The target is the iron-sulfur cluster assembly protein CyaY from a Betaproteobacteria bacterium.

Target sequence: MPKSVAPMIEESAFIALTDRVLDTIGAALDASESDLDWSENDGVLTIECADGSRIIVNRHMPNRELWVAAKSGGFHFRAEGGAWRDTKSGEELATALERLLQTQGGVVVHLPPLPVGKST

Starting nanobody, numbered sequentially along the chain: EVQLLESGGGEVQPGGSLRLSCAASGFTVSSAFMHWYRQAPGKQREWVSTIFTDGFIRYAESVKGRFTISRDNAKNTLYLQMSSLRAEDTAVYYCARTGSSGRGRAVWGQGTLVTVKP

This is the structural model for those sequences.
């Protein structure tokens, strides 16, 4: 018998969860005093870096992932085991974003724990 | 115009309690993501707690079990009930609105000072 496929999170619940994640990132950017410009529209958060480049965090509905595009590359994150994990490296999303903000954005931003589900 | 006004700060002994209020105008607190942040001298602002529009609540690990966020829709006010206060809780506390209707910047209040005397 083939193994059963784990059910994907419902579309509306994934939208609500990822809206909370993107809001959390945006609020932390504002709190950082680094004065980075950012915007969010329909599941796409765009961070403007001082050198004119961007860090983009977007919802990828088909895969139920959050995707990050930066100068250094593209990264895909999936919520599992109580954290958003890079599907290749296992790096946690807030850790990855703090690293990218430092290396590409030139700023130190402390991100709070990102929502991963109903608890925490 | 969207405005937030914090109050309720003051001096307190270790182990004491305070209740902070954030009176909102220009929007309904239940229609927005509402946050408490704090900033100790020489540090960046630190996230404390969030209540989302659907009532889902999150806390920073350092305050979990001691602080309670809530809102009163009739008074259009966000609260932070703080108990078992410690010296490390000394900070200016800010409320913030995000997530309800716009993009970009959070709206912040002016802050209210909490001092826990050693």
């Amino acid at each position: 018998m083939p193994k059963s496929v784990a059910p994907m999170i419902e579309e509306s619940a994934f939208i609500a969860l990822t809206d909370r994640v993107l809001d959390t990132i945006g609020a932390a950017l504002d709190a950082s005093e680094s004065d980075l410009d950012w915007s969010e529209n329909d599941g796409v958060l765009t961070i403007e870096c001082a050198d004119g480049s961007r860090i983009i965090v977007n919802r990828h509905m088909p895969n139920r992932e959050l995707w990050v595009a930066a100068k250094s590359g593209g990264f895909h994150f999936r919520a599992e085991g109580g954290a958003w994990r890079d599907t290749k490296s296992g790096e946690e999303l807030a850790t990855a974003l703090e690293r990218l903000l430092q290396t590409q954005g030139g700023v130190v931003v402390h991100l709070p724990p990102l929502p991963v589900g109903k608890s925490t | 115009e969207v405005q937030l006004l914090e109050s309720g700060g003051g001096e307190v002994q270790p182990g004491g309690s305070l209740r902070l209020s954030c009176a909102a105008s220009g929007f309904t607190v239940s229609s927005a993501f509402m946050h408490w942040y704090r900033q100790a001298p020489g540090k960046q602002r630190e996230w404390v707690s969030t209540i989302f529009t659907d009532g889902f609540i999150r806390y920073a690990e350092s305050v979990k079990g001691r602080f309670t966020i809530s809102r009163d829709n009739a008074k259009n006010t966000l609260y932070l009930q703080m108990s078992s206060l410690r010296a490390e809780d000394t900070a200016v506390y800010y409320c913030a609105r995000t997530g309800s209707s716009g993009r970009g910047r959070a709206v912040w209040g002016q802050g209210t000072l909490v001092t826990v005397k050693p």

All structures and outcomes here are computed predictions, untested by experiment.

## Trial 1

Problem: What does lysine in place of the binder's Phe33, in CDR1, do?

Solution: Predicted affinity falls sharply, so the starting design remains the reference. Phe33 rests against target Asp23. Lysine might seem a natural partner for that acid, but the variant cannot be placed reliably, leaving the cause uncertain.

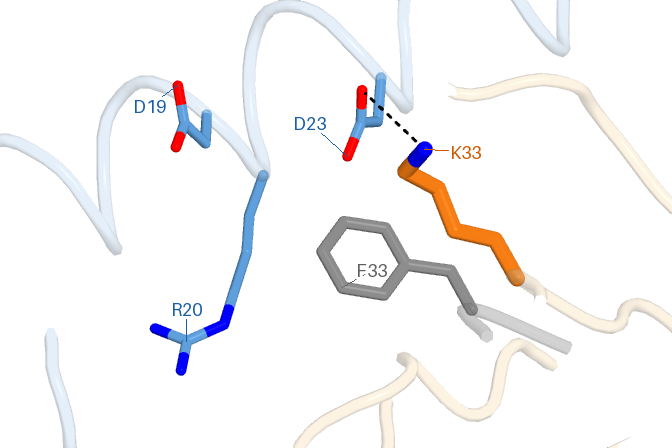
Lysine (orange) in place of Phe33 (gray), with target Asp19, Arg20 and Asp23 (blue). In every panel, a dashed line is a polar contact in that particular model; the discussion ignores those that don't recur across predictions.

## Trial 2

Problem: How does tryptophan in place of Asp54, in CDR2, fare?

Solution: The swap is predicted to be strongly deleterious. Asp54 forms a salt bridge with target Arg20, and the variant has no dependable binding pose. A bulky, neutral ring probably cannot replace that charge pairing.

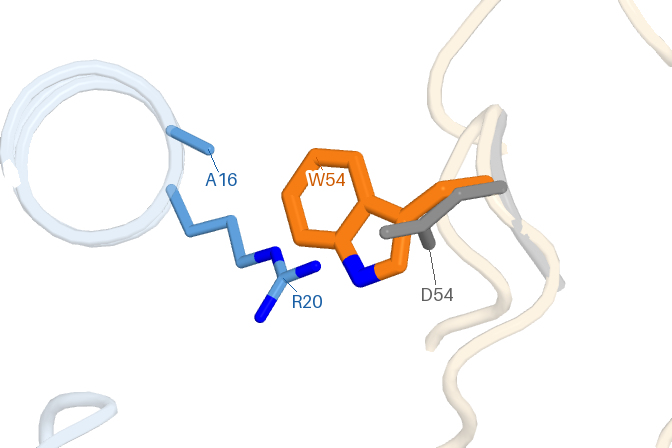
Tryptophan in place of Asp54, overlaid on the earlier pose, with target Ala16 and Arg20.

## Trial 3

Problem: What follows from serine in place of Gly102 and lysine in place of Arg105, both in CDR3?

Solution: Predicted affinity rises, and this becomes the reference. Lys105 keeps the salt bridge to target Asp30 but gives up arginine's bonds to Asp37 and the Leu36 backbone. Ser102 only grazes target Glu40. These contacts do not explain the gain.

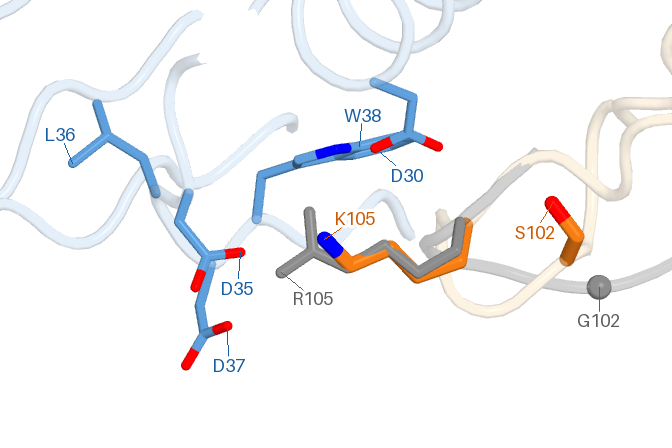
Lysine in place of Arg105 and serine in place of Gly102, with target Asp30 and Asp35 through Trp38.

## Trial 4

Problem: Does isoleucine in place of Gly104, in CDR3, help?

Solution: The variant is expected to be a weaker binder. Glycine's backbone hydrogen bond to target Trp38 disappears, and new contacts elsewhere, with target Asp23, Ala27 and Glu40, do not compensate. The loop may need a shape that a branched residue resists.

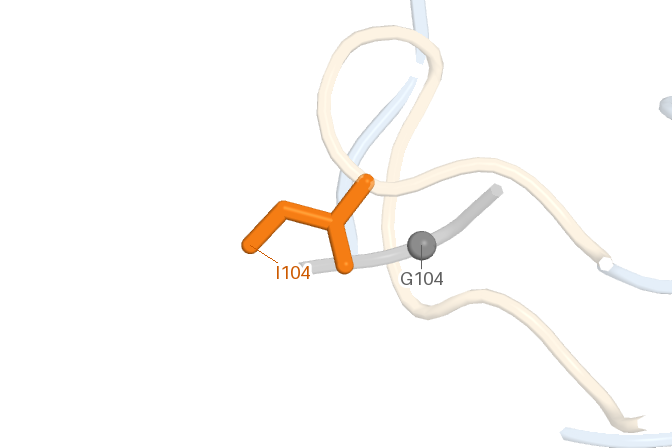
Isoleucine in place of Gly104, with the old binder overlaid on the new pose and no target residue close enough to draw.

## Trial 5

Problem: What happens with methionine in place of Arg58 in CDR2, plus tyrosine in place of Gly99 and histidine in place of Ser101 in CDR3?

Solution: The combination is superior by the score and is carried forward. Met58 stays against target Pro115, without arginine's bond to Pro113. His101 bonds to target Glu40, including backbone to backbone, while Tyr99 merely brushes the surface. The binder shifts, losing hydrogen bonds to target Asp23. Engaging the Glu40 strand may outweigh those losses, though no swap is isolated.

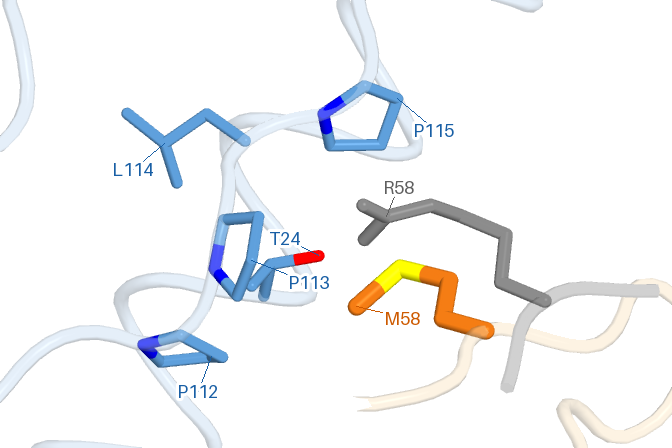
Methionine in place of Arg58, with target Thr24 and Pro112 through Pro115.

## Trial 6

Problem: What is the effect of glycine in place of Ala106, in CDR3?

Solution: Predicted affinity falls steeply. Alanine only skims target Asp30 and Ala31, and glycine makes a backbone bond to Asp30. However, the pose moves and binder His101 loses Glu40. The methyl group may help hold the loop in register.

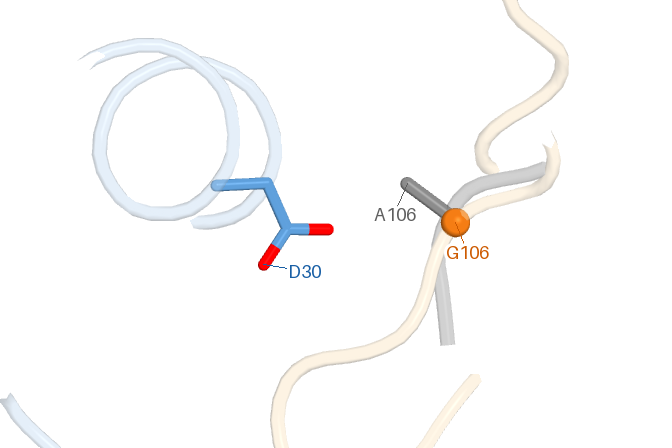
Glycine in place of Ala106 near target Asp30, with the old binder overlaid on the new pose.

## Trial 7

Problem: How does CDR3 respond to proline in place of Ser100?

Solution: This swap is predicted to be beneficial and joins the reference. Neither residue makes much contact. Binder Phe52 regains target Arg20 and binder Ser102 moves from target Ser39 to Trp38, though backbone bonds to Glu40 and Asp35 lapse. Proline restricts backbone rotation, so it plausibly steadies the loop.

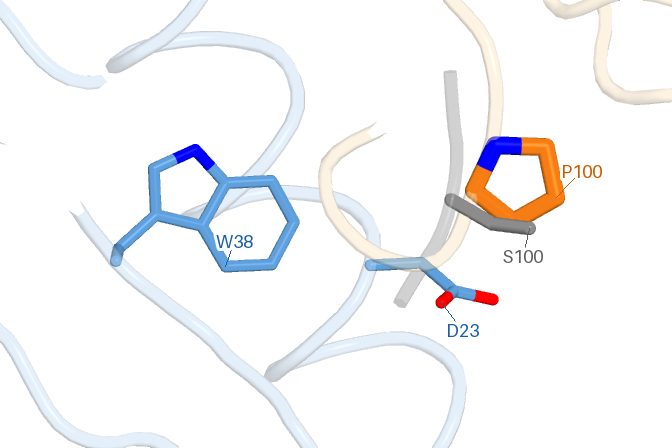
Proline in place of Ser100, with target Asp23 and Trp38.

## Trial 8

Problem: What comes of glycine in place of Phe52 and tyrosine in place of Phe56 in CDR2, with phenylalanine in place of Lys105 in CDR3?

Solution: A much weaker binder is expected. Tyr56 still lies against target Arg20, but Gly52 has no ring to do likewise. Phe105 cannot make lysine's hydrogen bonds to the target backbone at Leu29, Ser32 and Ser34. Either loss could be responsible.

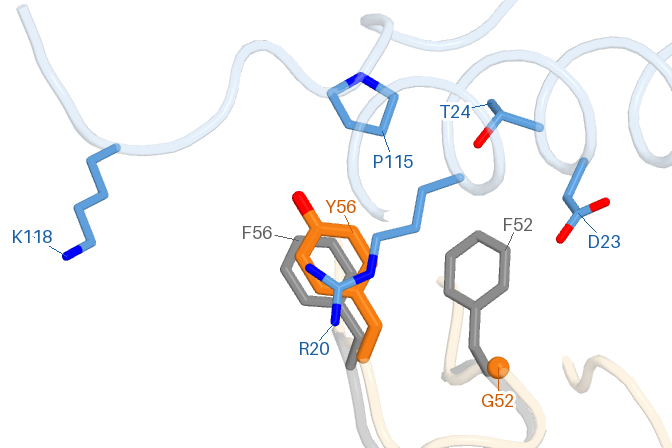
Tyrosine in place of Phe56 and glycine in place of Phe52, with target residues including Arg20 and Pro115.

## Trial 9

Problem: What does glycine in place of Tyr99, the starting residue at this CDR3 position, do?

Solution: The reversion is inferior by the score. Both residues scarcely reach target Asp30, but binder Ser102 now loses its hold on target Trp38. Tyrosine may act indirectly, through loop shape.

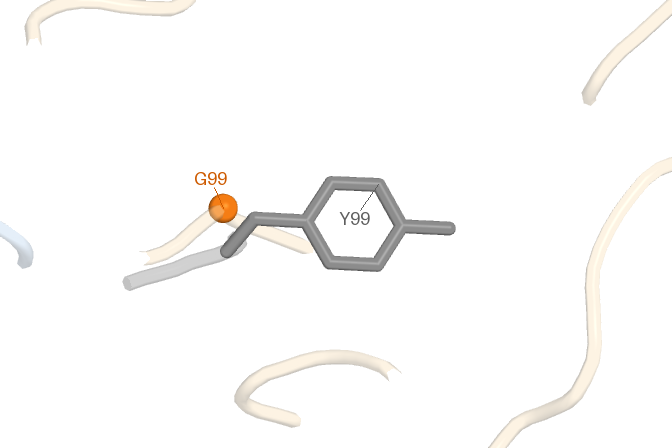
Glycine in place of Tyr99, with no target residue close enough to draw.

## Trial 10

Problem: How does leucine in place of Ala106, in CDR3, compare?

Solution: It is predicted to be deleterious. Leucine leans on target Asp30 but loses alanine's backbone pairing with it and the contact with Ala31. Taken with trial 6, this suggests the site suits a small side chain over a large one or none.

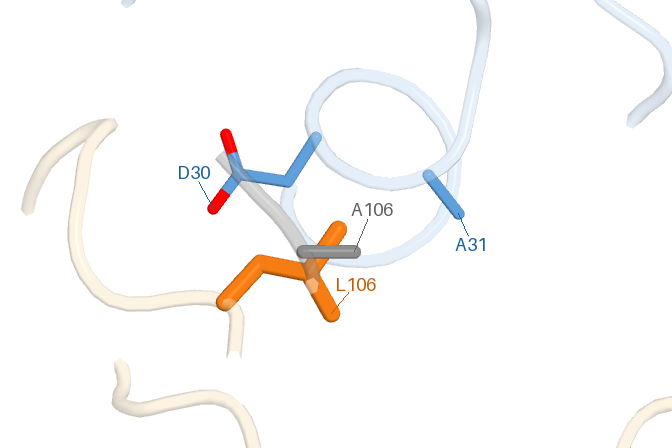
Leucine in place of Ala106, with target Asp30 and Ala31.

## Trial 11

Problem: What changes with lysine in place of Ser102, in CDR3?

Solution: The variant is expected to be a stronger binder and becomes the reference. Position 102 trades target Trp38 for Ser39. Binder His101 and Arg103 recover bonds to the target backbone at Glu40 and Asp35, while Lys105 loses its backbone partners. Positive charge may suit this acidic region, although Lys102 forms no salt bridge.

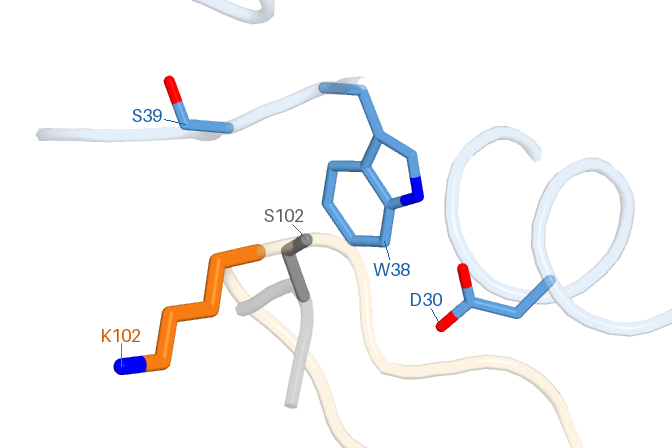
Lysine in place of Ser102, with target Asp30, Trp38 and Ser39.

## Trial 12

Problem: What does asparagine in place of Lys105, in CDR3, bring?

Solution: The swap is predicted to be neutral, and lysine stays. Each makes only glancing contact with target Asp30, so the charge here seems dispensable in this pose.

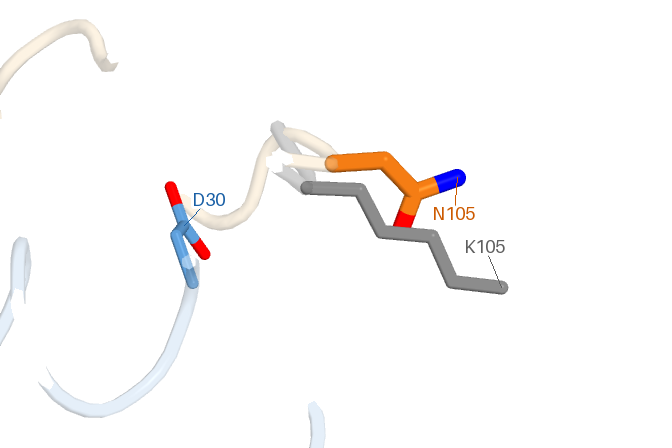
Asparagine in place of Lys105, with target Asp30.

## Trial 13

Problem: How does CDR3 fare with serine in place of Tyr99, arginine in place of Lys102 and threonine in place of Arg103?

Solution: Predicted affinity falls. Contacts at 99 and 102 are unchanged. Thr103 retains target Asp37 and Trp38 but no longer reaches Asp35. Its shorter reach is a possible cause, though the other swaps may contribute.

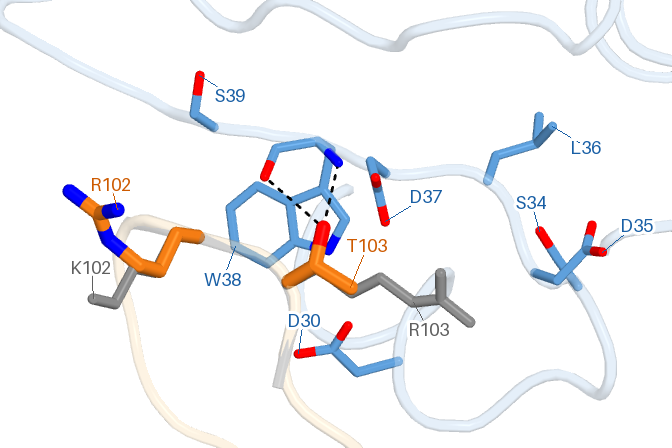
Threonine in place of Arg103 and arginine in place of Lys102, with target Asp30 and Ser34 through Ser39.

## Trial 14

Problem: What about glutamine in place of Thr98, leucine in place of Arg103 and threonine in place of Lys105, all in CDR3?

Solution: By the score, this design is far inferior. Gln98 keeps target Ala27 but loses Asp30, Leu103 retains only packing against Trp38, and Thr105 remains peripheral. Backbone pairing with target Asp30, Trp38 and Glu40 disappears, suggesting a loop-wide disruption that cannot be assigned to one swap.

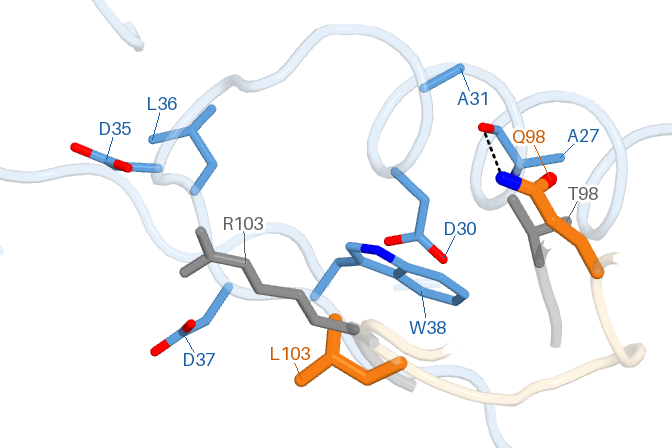
Leucine in place of Arg103 and glutamine in place of Thr98, with target residues including Ala27, Asp30 and Trp38.

## Trial 15

Problem: What results from tyrosine in place of Arg103, in CDR3?

Solution: Predicted affinity is about unchanged, and arginine stays. Tyrosine likewise hydrogen-bonds to target Asp35, lies along Asp37 and pairs with the Trp38 backbone. Reach and a polar tip appear to matter more than charge.

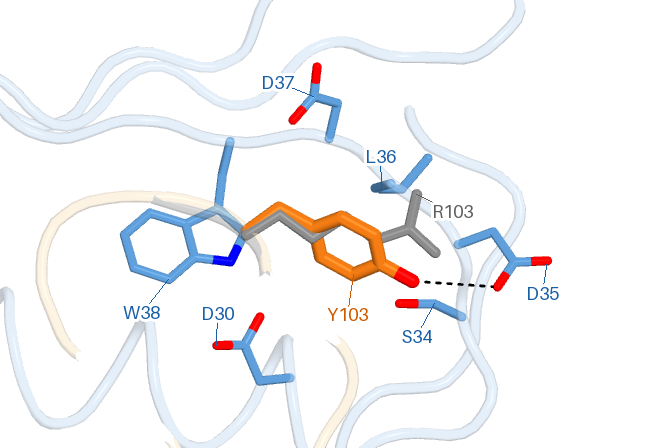
Tyrosine in place of Arg103, with target Asp30 and Ser34 through Trp38.

## Trial 16

Problem: How does alanine in place of Thr98, in CDR3, perform?

Solution: It is predicted to be highly deleterious. Threonine sits against Ala27 and Asp30 on the target helix, which alanine hardly reaches. Binder residues 101 to 103 also lose contacts with target Glu40, Ser39 and Asp35, so Thr98 probably braces the loop.

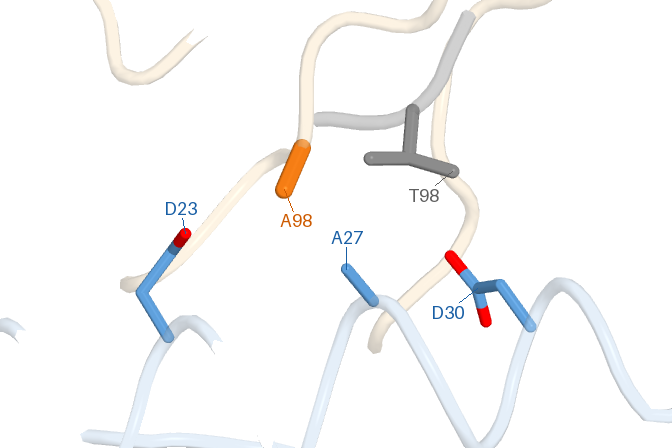
Alanine in place of Thr98, with target Asp23, Ala27 and Asp30.

## What the predictions favor

The best design is the reference from trial 11, expected to be a far stronger binder than the start. It carries Met58, Tyr99, Pro100, His101, Lys102 and Lys105.

Final sequence: EVQLLESGGGEVQPGGSLRLSCAASGFTVSSAFMHWYRQAPGKQREWVSTIFTDGFIMYAESVKGRFTISRDNAKNTLYLQMSSLRAEDTAVYYCARTYPHKRGKAVWGQGTLVTVKP

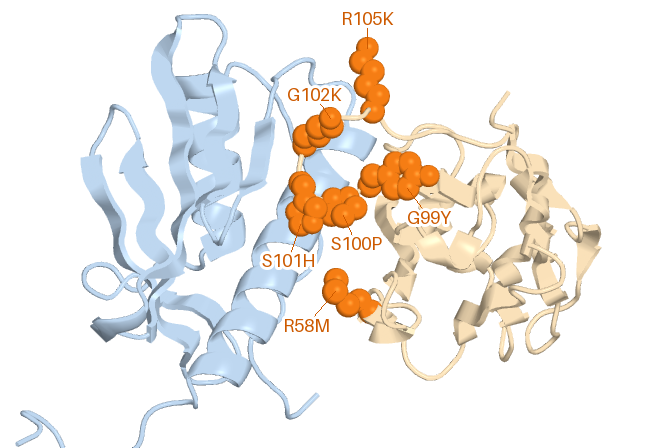
The final complex, with the target pale blue, the binder pale orange and side chains that differ from the start as orange spheres.

Along the target helix, the predictions favor binder Phe33 against Asp23, and the acidic Asp54 with aromatic Phe52 and Phe56 around Arg20. Binder Trp47 and Met58 cover the target's prolines, while Tyr37 and Trp108 meet target Ala31, though these framework residues go untested.

In CDR3, they favor backbone pairing from His101, Arg103 and Ala106 to target Glu40, Trp38 and Asp30, respectively. That arrangement goes with threonine at 98, tyrosine at 99, proline at 100, lysine at 102, a long side chain with a polar tip at 103, glycine at 104 and alanine at 106. Position 105 accepts lysine or asparagine. The predictions disfavor lysine at 33, tryptophan at 54, trimming 98 or 99, adding bulk at 104, and making 106 either larger or smaller.